Researcher: This site mixes arginine and lysine side chains with exposed hydrophobic ones, so a binder has to negotiate positive charge and greasy surface side by side. The target is an NAD(P)H-dependent oxidoreductase from Fructilactobacillus, and the binder is an 82-residue miniprotein.

Target sequence: MTTIDIILGSSRTNAEGRKLFRYLENHAPIWVNSNEVTLRFMDIADYQLPLFDEDEAPMDNPHRQLTENEQRWLTALQQADGYVILTPEYNHSFPAALKNGLDYVAYEMQGKPVRILTYAPSARGGQFAFLALLPTLNQLGCSVLPKPTIIGRITQNFTVAGEMPTDAPAAARYPERLKQMVREIAFYGQLFAENPFEG

Starting binder: SVLEELEKVSDFFWDNFGSVGEAETLNKIKQKILDVLSESPELAAQAEELAAVEFVGPEDFEKLLEKLFNYLEAADELEQAQ

The predicted pose of the binder on its target:
């Protein structure tokens, strides 16, 4: 069984990303073989991670004391075979909440593939957030898949119920784009899990 | 539409990100943007702006990308106005 974590990397109050997150909850499970792939939907705000404040880097602290929420976050990451990170662009970068969640990570994501989805209310699609995430994910030992999935005009394309109206501007394009993203990460997640590089 | 064609150029940029340190790649992307902009008289000012910009070294890829994003926004505004 391959587990893919689909992570909403913005705060709970970001209604725009939540619409897309809910769309994926409603539709993505039917894009994969449920006998082989499990999708886990994770809103980073639900983990209520305090601002990281440890004297040692996680990789250098094997006996660290973790709160229940920190342990839930890290356990969910450890159990996954691959990740999709949904992120807006804040100040040419990604949100502080997402960086904070990643700052808790030691080896949990190491050797695993990651797909980055960037989104925005505008047609610009938040694409600088992809560039900003690359060094952080590389430091954590991730294999980031070659390009972002870009979702623009998110307020016009998705509803609060997590649906895409047939008259949405990208109704002909985004369902297939998202389907290919999910199927791709599921494929690489399974491939890497079955073929770990041991050196 | 111009917006959809510019989105395809954005995809092309990312497909070629491994070589955006090369002036040839940057100028190929520039030309693709110019070809799309030239199909719309309403974006002639944007086409003139881009035509005047020289992309010569690896540091120029962010400049090109920012231009592309500005033109995506301009094309979106044009589509909404129609």
């Amino acid at each position: 069984m391959t587990t893919i974590d689909i992570i909403l990397g913005s705060s709970r109050t970001n209604a725009e990303g939540r619409k897309l997150f809910r769309y994926l909850e409603n539709h993505a499970p039917i894009w994969v073989n449920s006998n082989e792939v499990t999708l886990r939907f994770m809103d980073i705000a639900d983990y209520q991670l305090p601002l990281f404040d440890e004297d040692e880097a996680p990789m250098d602290n094997p006996h660290r004391q973790l709160t229940e929420n920190e342990q839930r976050w890290l356990t969910a990451l450890q159990q996954a075979d691959g990740y999709v990170i949904l992120t807006p662009e804040y100040n040419h970068s990604f949100p502080a909440a997402l960086k904070n969640g990643l700052d808790y990570v030691a080896y949990e994501m190491q050797g695993k593939p990651v797909r980055i989805l960037t989104y925005a209310p505008s047609a610009r699609g938040g694409q600088f957030a992809f560039l900003a995430l690359l060094p952080t994910l590389n430091q954590l030992g991730c294999s980031v898949l070659p390009k972002p999935t870009i979702i623009g005009r998110i307020t016009q394309n998705f509803t609060v119920a997590g649906e895409m109206p047939t008259d949405a501007p990208a109704a002909a394009r985004y369902p297939e784009r998202l389907k290919q993203m999910v199927r791709e990460i599921a494929f690489y997640g399974q491939l890497f899990a079955e073929n770990p590089f041991e050196g | 539409s111009v917006l959809e064609e510019l989105e395809k150029v954005s995809d092309f940029f990312w497909d070629n990100f491994g070589s955006v340190g090369e002036a040839e790649t940057l100028n190929k992307i520039k030309q693709k943007i110019l070809d799309v902009l030239s199909e719309s008289p309403e974006l002639a000012a944007q086409a003139e702006e881009l035509a005047a910009v020289e992309f010569v070294g690896p540091e120029d890829f962010e400049k090109l990308l920012e231009k592309l994003f500005n033109y995506l926004e301009a094309a979106d505004e044009l589509e909404q106005a129609q």

Modeller: Every structure and binding effect here is a model prediction, and none is an experimental finding. The binder engages mainly through helices 1 and 4, with its Trp14 against the target's Phe130, Leu131 and Pro148. Each trial is compared with the parent sequence, meaning the best design so far.

Researcher: Assume E7D is introduced into the binder. Is binding predicted to drop?

Modeller: Yes, it is predicted to drop. Glu7, on helix 1, forms a salt bridge with the target's Arg173, and with aspartate the complex has no reliable placement. The charge is unchanged, so losing a methylene of reach may be what matters.

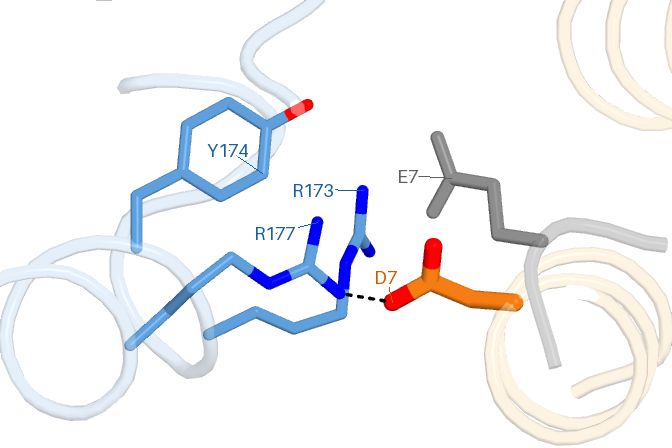
E7D near the target's Arg173, Tyr174 and Arg177, with the old side chain gray, the new one orange and target residues blue. Throughout, dashed lines are the polar contacts of just the one model drawn; a bond that most other predictions lack is treated as absent in the text.

Researcher: Where does the prediction put F69W: stronger binder, weaker binder or no change?

Modeller: Weaker binder. Phe69, on helix 4, rests against the target's Arg124, Gln127 and Phe128. The tryptophan variant cannot be docked with confidence, which suggests too little room for the larger indole.

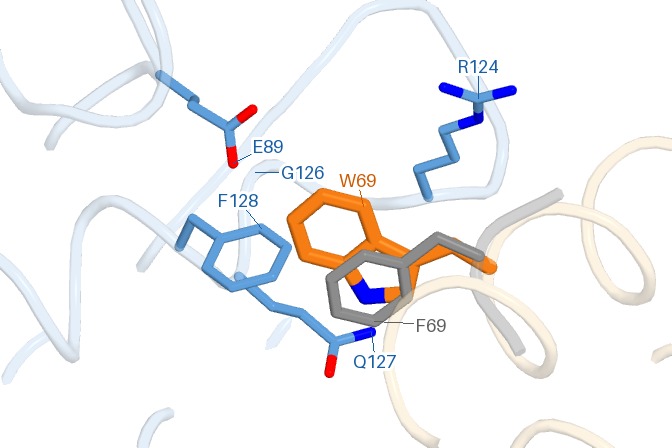
F69W with the target's Arg124, Gln127 and Phe128.

Researcher: How is E66I predicted to fare against the parent sequence?

Modeller: Far worse. Glu66, on helix 4, pairs with Arg124 in a target loop. Isoleucine has no charge to offer, and no dependable pose emerges. That ion pair probably helps position the helix.

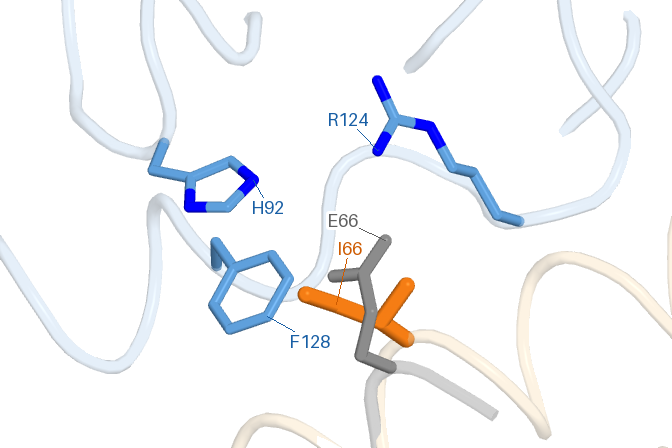
E66I with the target's His92, Arg124 and Phe128.

Researcher: How does L72E stack up on predicted binding?

Modeller: Far behind. Leu72, on helix 4, makes a nonpolar contact with the target's Ala123, and the variant's placement is uncertain. A carboxylate beside a methyl group would likely give up water without gaining a partner.

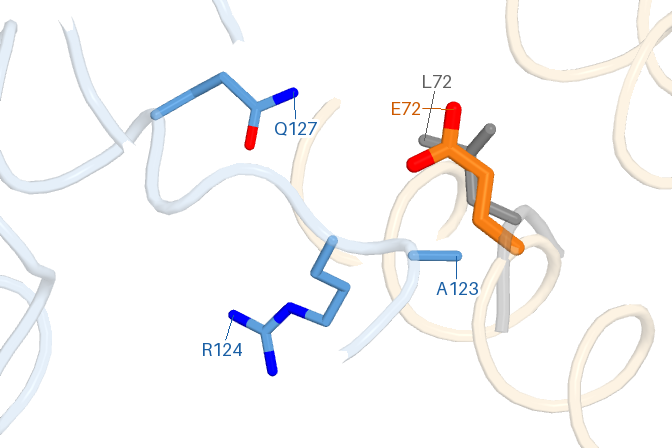
L72E with the target's Ala123, Arg124 and Gln127.

Researcher: Suppose we introduce E4R. Does predicted binding fall?

Modeller: No, it stays about level. Glu4, on helix 1, only grazes the target's Arg173. Arginine lies against that residue, bringing like charges close. Elsewhere, the binder's Asp76 gains a hydrogen bond to the Ala123 backbone, while Asp11 loses its salt bridge to Arg177 and Leu72 its contact with Ala123. Position 4 may be peripheral enough to tolerate the reversal, but the mutation is not kept.

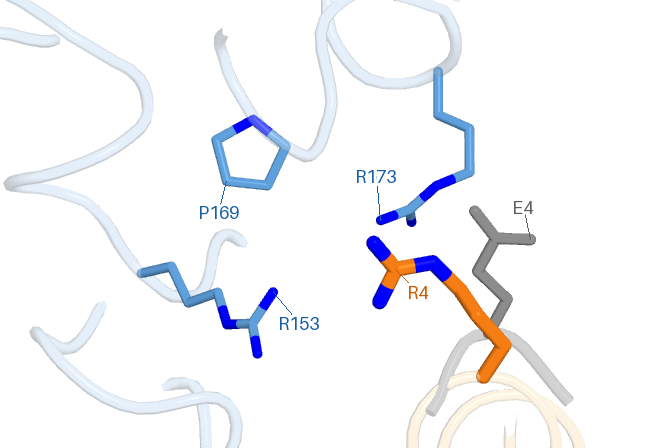
E4R with the target's Arg153, Pro169 and Arg173.

Researcher: Sort E73A by its prediction: stronger, weaker or unchanged.

Modeller: Weaker. Glu73, on helix 4, both leans on the target's Arg124 and forms a salt bridge with it. Alanine keeps the touch but loses the bridge, so the charge seems to be the useful part.

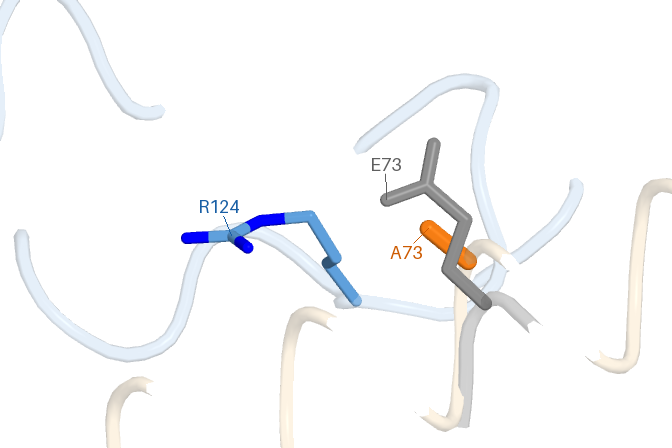
E73A beside the target's Arg124.

Researcher: How is S10L expected to fare?

Modeller: Much worse. Ser10, on helix 1, hydrogen-bonds to the target's Gln127. Leucine cannot do that with its side chain, and the complex gets no trustworthy pose. The glutamine's amide plausibly needs a polar partner here.

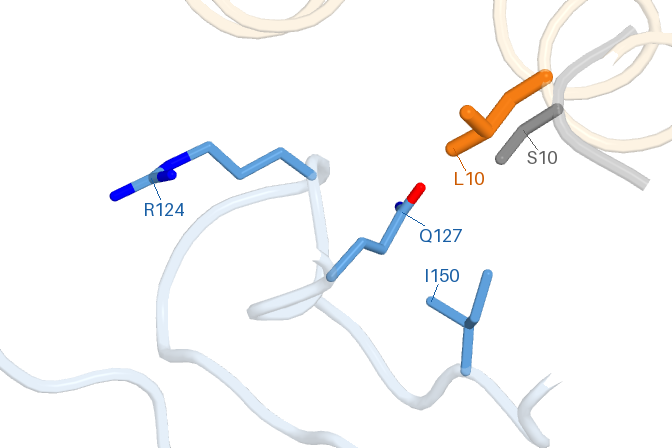
S10L with the target's Arg124, Gln127 and Ile150.

Researcher: Where does L72W stand against the parent sequence in the predictions?

Modeller: Behind it. Tryptophan keeps leucine's contact with Ala123 and also reaches Arg124, but the binder's Glu66 and Asn70 lose their polar bonds to that arginine. Meanwhile Glu7 replaces Asp11 as the partner of Arg177, and Asp76 gains a hydrogen bond to the Ala123 backbone. The bulky ring appears to disturb more than it adds.

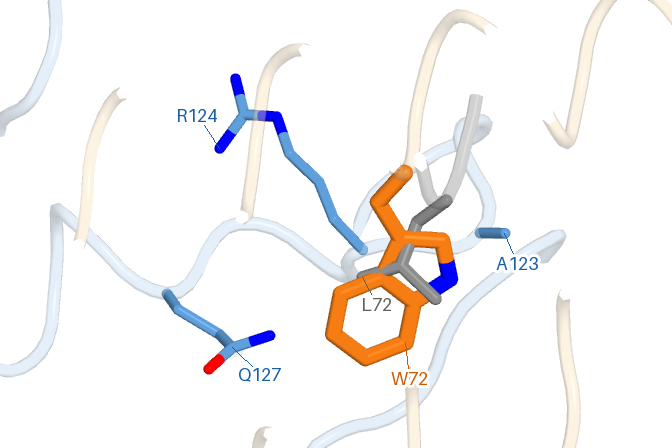
L72W with the target's Ala123, Arg124 and Gln127.

Researcher: Assume D76Y is introduced. Is binding predicted to drop?

Modeller: Yes, sharply. Asp76, on helix 4, touches the target's Ala123 and Arg153 and forms a salt bridge with the latter. With tyrosine, the binder finds no convincing position. Charge and size change together, so this trial cannot separate them.

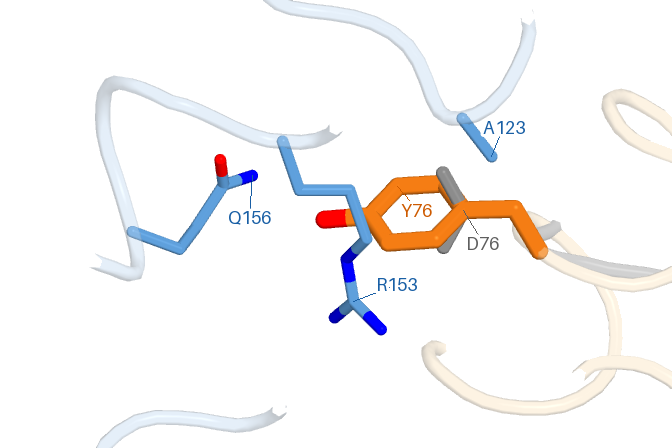
D76Y laid onto the earlier design's pose, with the target's Ala123, Arg153 and Gln156.

Researcher: Which predicted bin takes N70Q: stronger, weaker or no change?

Modeller: Weaker. Asn70, on helix 4, hydrogen-bonds to the target's Arg124, whereas the glutamine variant has no secure pose. Both carry an amide, so the extra length may put it out of register.

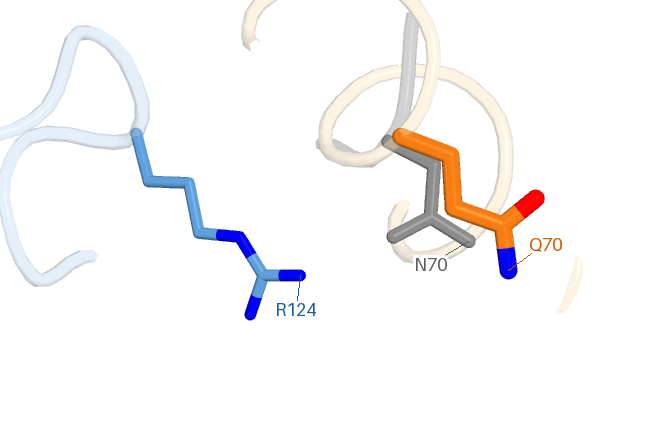
N70Q beside the target's Arg124.

Researcher: Briefly, how does D76N fare in the prediction?

Modeller: Far worse, and its docking is unresolved. Asparagine is nearly the size of aspartate but cannot form the salt bridge to Arg153. Taken with the tyrosine result, this points to the negative charge as the important feature.

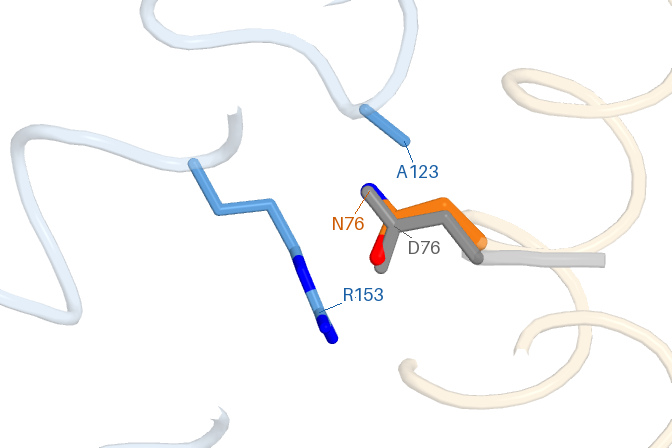
D76N with the target's Ala123 and Arg153.

Researcher: How does L3M stack up on computed binding?

Modeller: Roughly level, so the parent sequence stays. Leu3, on helix 1, lies against the target's Arg153; methionine does too, and adds Ala123. The binder's Glu4 gains a salt bridge to Arg173, and Asp76 gains hydrogen bonds involving the Ala123 backbone and, through its own backbone, Arg153. Asp11 loses its bridge to Arg177. These exchanges may simply cancel.

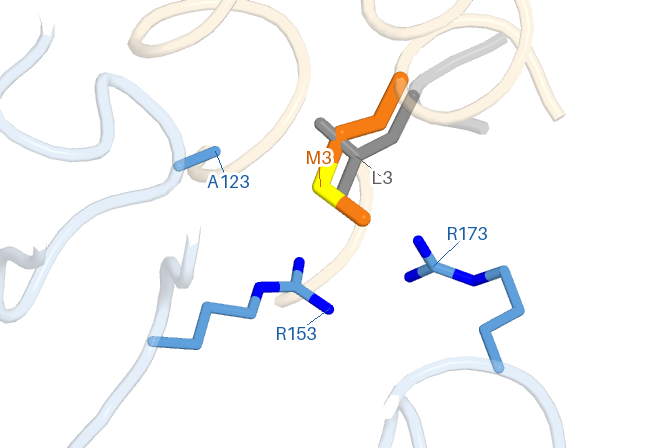
L3M with the target's Ala123, Arg153 and Arg173.

Researcher: If E66L is introduced, is binding expected to drop?

Modeller: Yes, steeply, with no reliable placement. Leucine suits a helix better than isoleucine does, yet it also fares poorly. That implicates what they share: the loss of glutamate's salt bridge to Arg124.

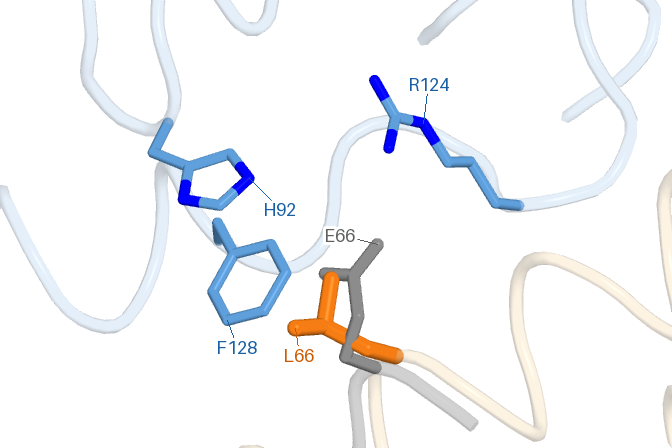
E66L with the target's His92, Arg124 and Phe128.

Researcher: Sort F69L: predicted stronger, weaker or unchanged?

Modeller: Much stronger, and it becomes the parent sequence. Leucine touches the same target residues as phenylalanine, namely Arg124, Gln127 and Phe128, so the contacts alone do not explain the gain. Since tryptophan does worse, a smaller hydrophobic side chain may let helix 4 settle more comfortably.

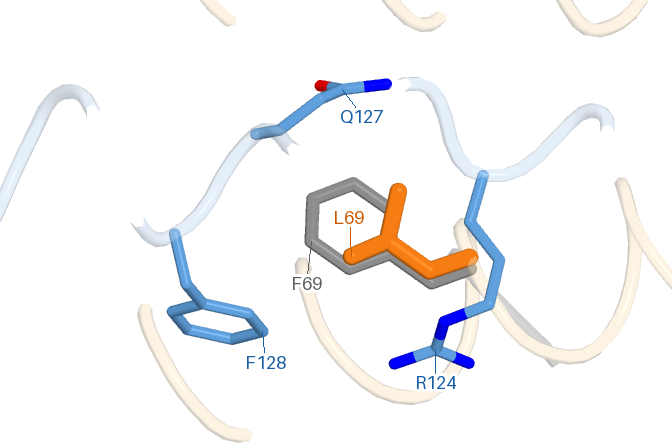
F69L with the target's Arg124, Gln127 and Phe128.

Researcher: How is E73R predicted to fare against this new parent sequence?

Modeller: Worse. The binder still touches Arg124 at this position, but the salt bridge gives way to neighbouring positive charges. As with alanine, contact apparently cannot substitute for the acid.

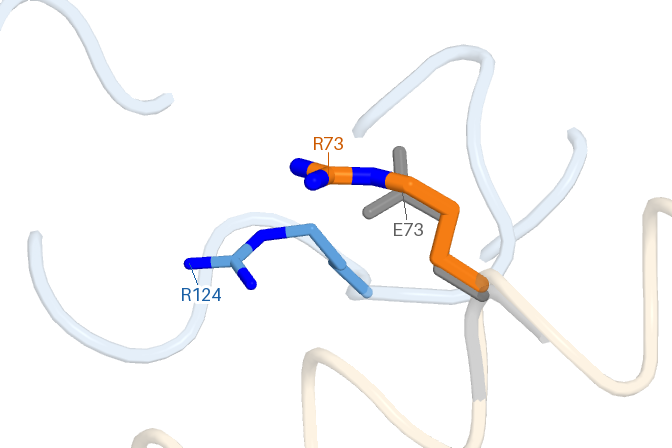
E73R beside the target's Arg124.

Researcher: With Leu69 in place, how does E66I stack up in the prediction?

Modeller: Behind the parent sequence, though by less than before. Here Glu66 touches the target's Phe128 as well as pairing with Arg124. Isoleucine retains only the Phe128 contact. The variant now has a defined pose, perhaps because Leu69 steadies the interface, but the missing bridge still seems costly.

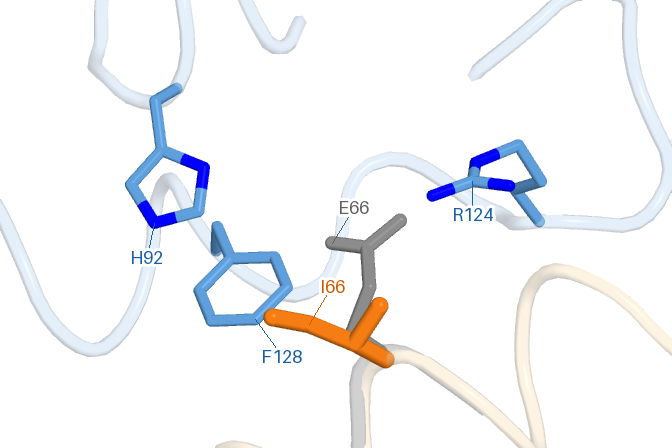
E66I in the Leu69 binder, with the target's His92, Arg124 and Phe128.

Researcher: Assume L72E is introduced into this parent sequence. Does predicted binding drop?

Modeller: Yes, by a lot. Where leucine sits against Ala123, glutamate only skims Ala123, Arg124 and Gln127. The binder's Leu3 picks up Ala123, but Ser10 loses its hydrogen bond to Gln127 and Glu73 its salt bridge to Arg124. An acid can be near an arginine without pairing, and this one seems to unsettle its neighbours.

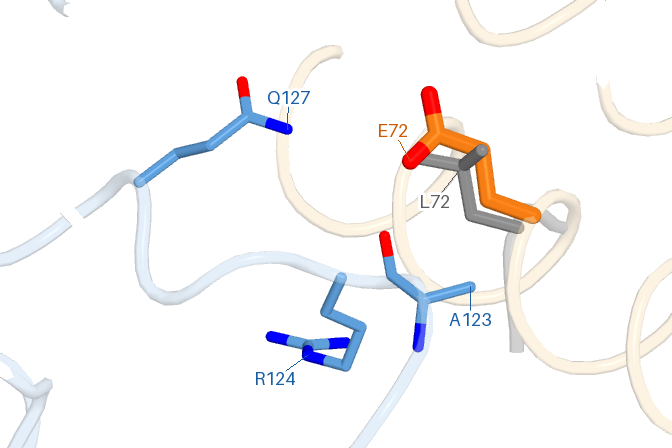
L72E in the Leu69 binder, with the target's Ala123, Arg124 and Gln127.

Researcher: Which bin does the prediction give S10N: stronger, weaker or no change?

Modeller: Stronger, and the mutation is kept. Asparagine, like serine, hydrogen-bonds to the target's Gln127, so the gain is not evident from the contacts. Its amide may offer better geometry. Leucine is similar in size and fares far worse, which argues for polarity over bulk.

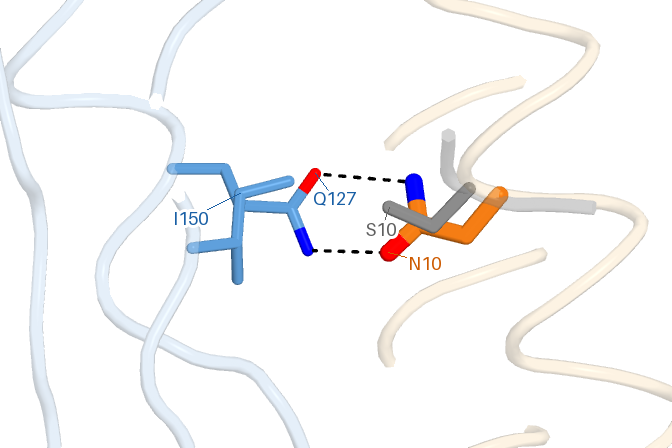
S10N with the target's Gln127 and Ile150.

Researcher: Which design comes out best overall?

Modeller: The one carrying F69L and S10N. It is predicted to bind far better than the starting design, and its interface is modelled with confidence.

Final binder: SVLEELEKVNDFFWDNFGSVGEAETLNKIKQKILDVLSESPELAAQAEELAAVEFVGPEDFEKLLEKLLNYLEAADELEQAQ

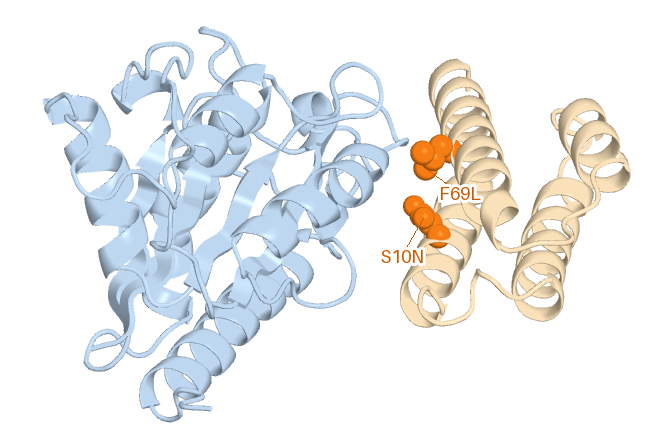
The whole final complex, with the target pale blue, the binder pale orange and side chains that differ from the start as orange spheres.

Researcher: What does this target want from a binder?

Modeller: The predictions favor a snug hydrophobic centre with precisely placed polar groups around it. On helix 4, that means leucine rather than an aromatic at binder position 69, against the target's Arg124, Gln127 and Phe128. On helix 1, it means a hydrogen-bonding residue at 10 facing Gln127, with asparagine the best tried.

They also favor Glu7 facing Arg173, Glu66, Asn70 and Glu73 around Arg124, Asp76 beside Arg153, and leucine at 72. The final model shows Glu73 and Asp76 touching their arginines without salt bridges, and Leu72 without its Ala123 contact, so those interactions are less certain than the residue preferences.

The binder's Trp14, Phe17, Phe61, Glu62 and Leu65 also cover hydrophobic target surface, while Asp11, Asp15 and Glu79 pair with Arg177, Lys147 and Arg153 respectively, though no trial tests them. Positions 3 and 4 tolerate the mutations tried. The predictions argue against removing the acids at 66, 73 or 76, shortening 7, lengthening 70, putting leucine at 10, placing an acid at 72, or crowding 69 or 72 with tryptophan.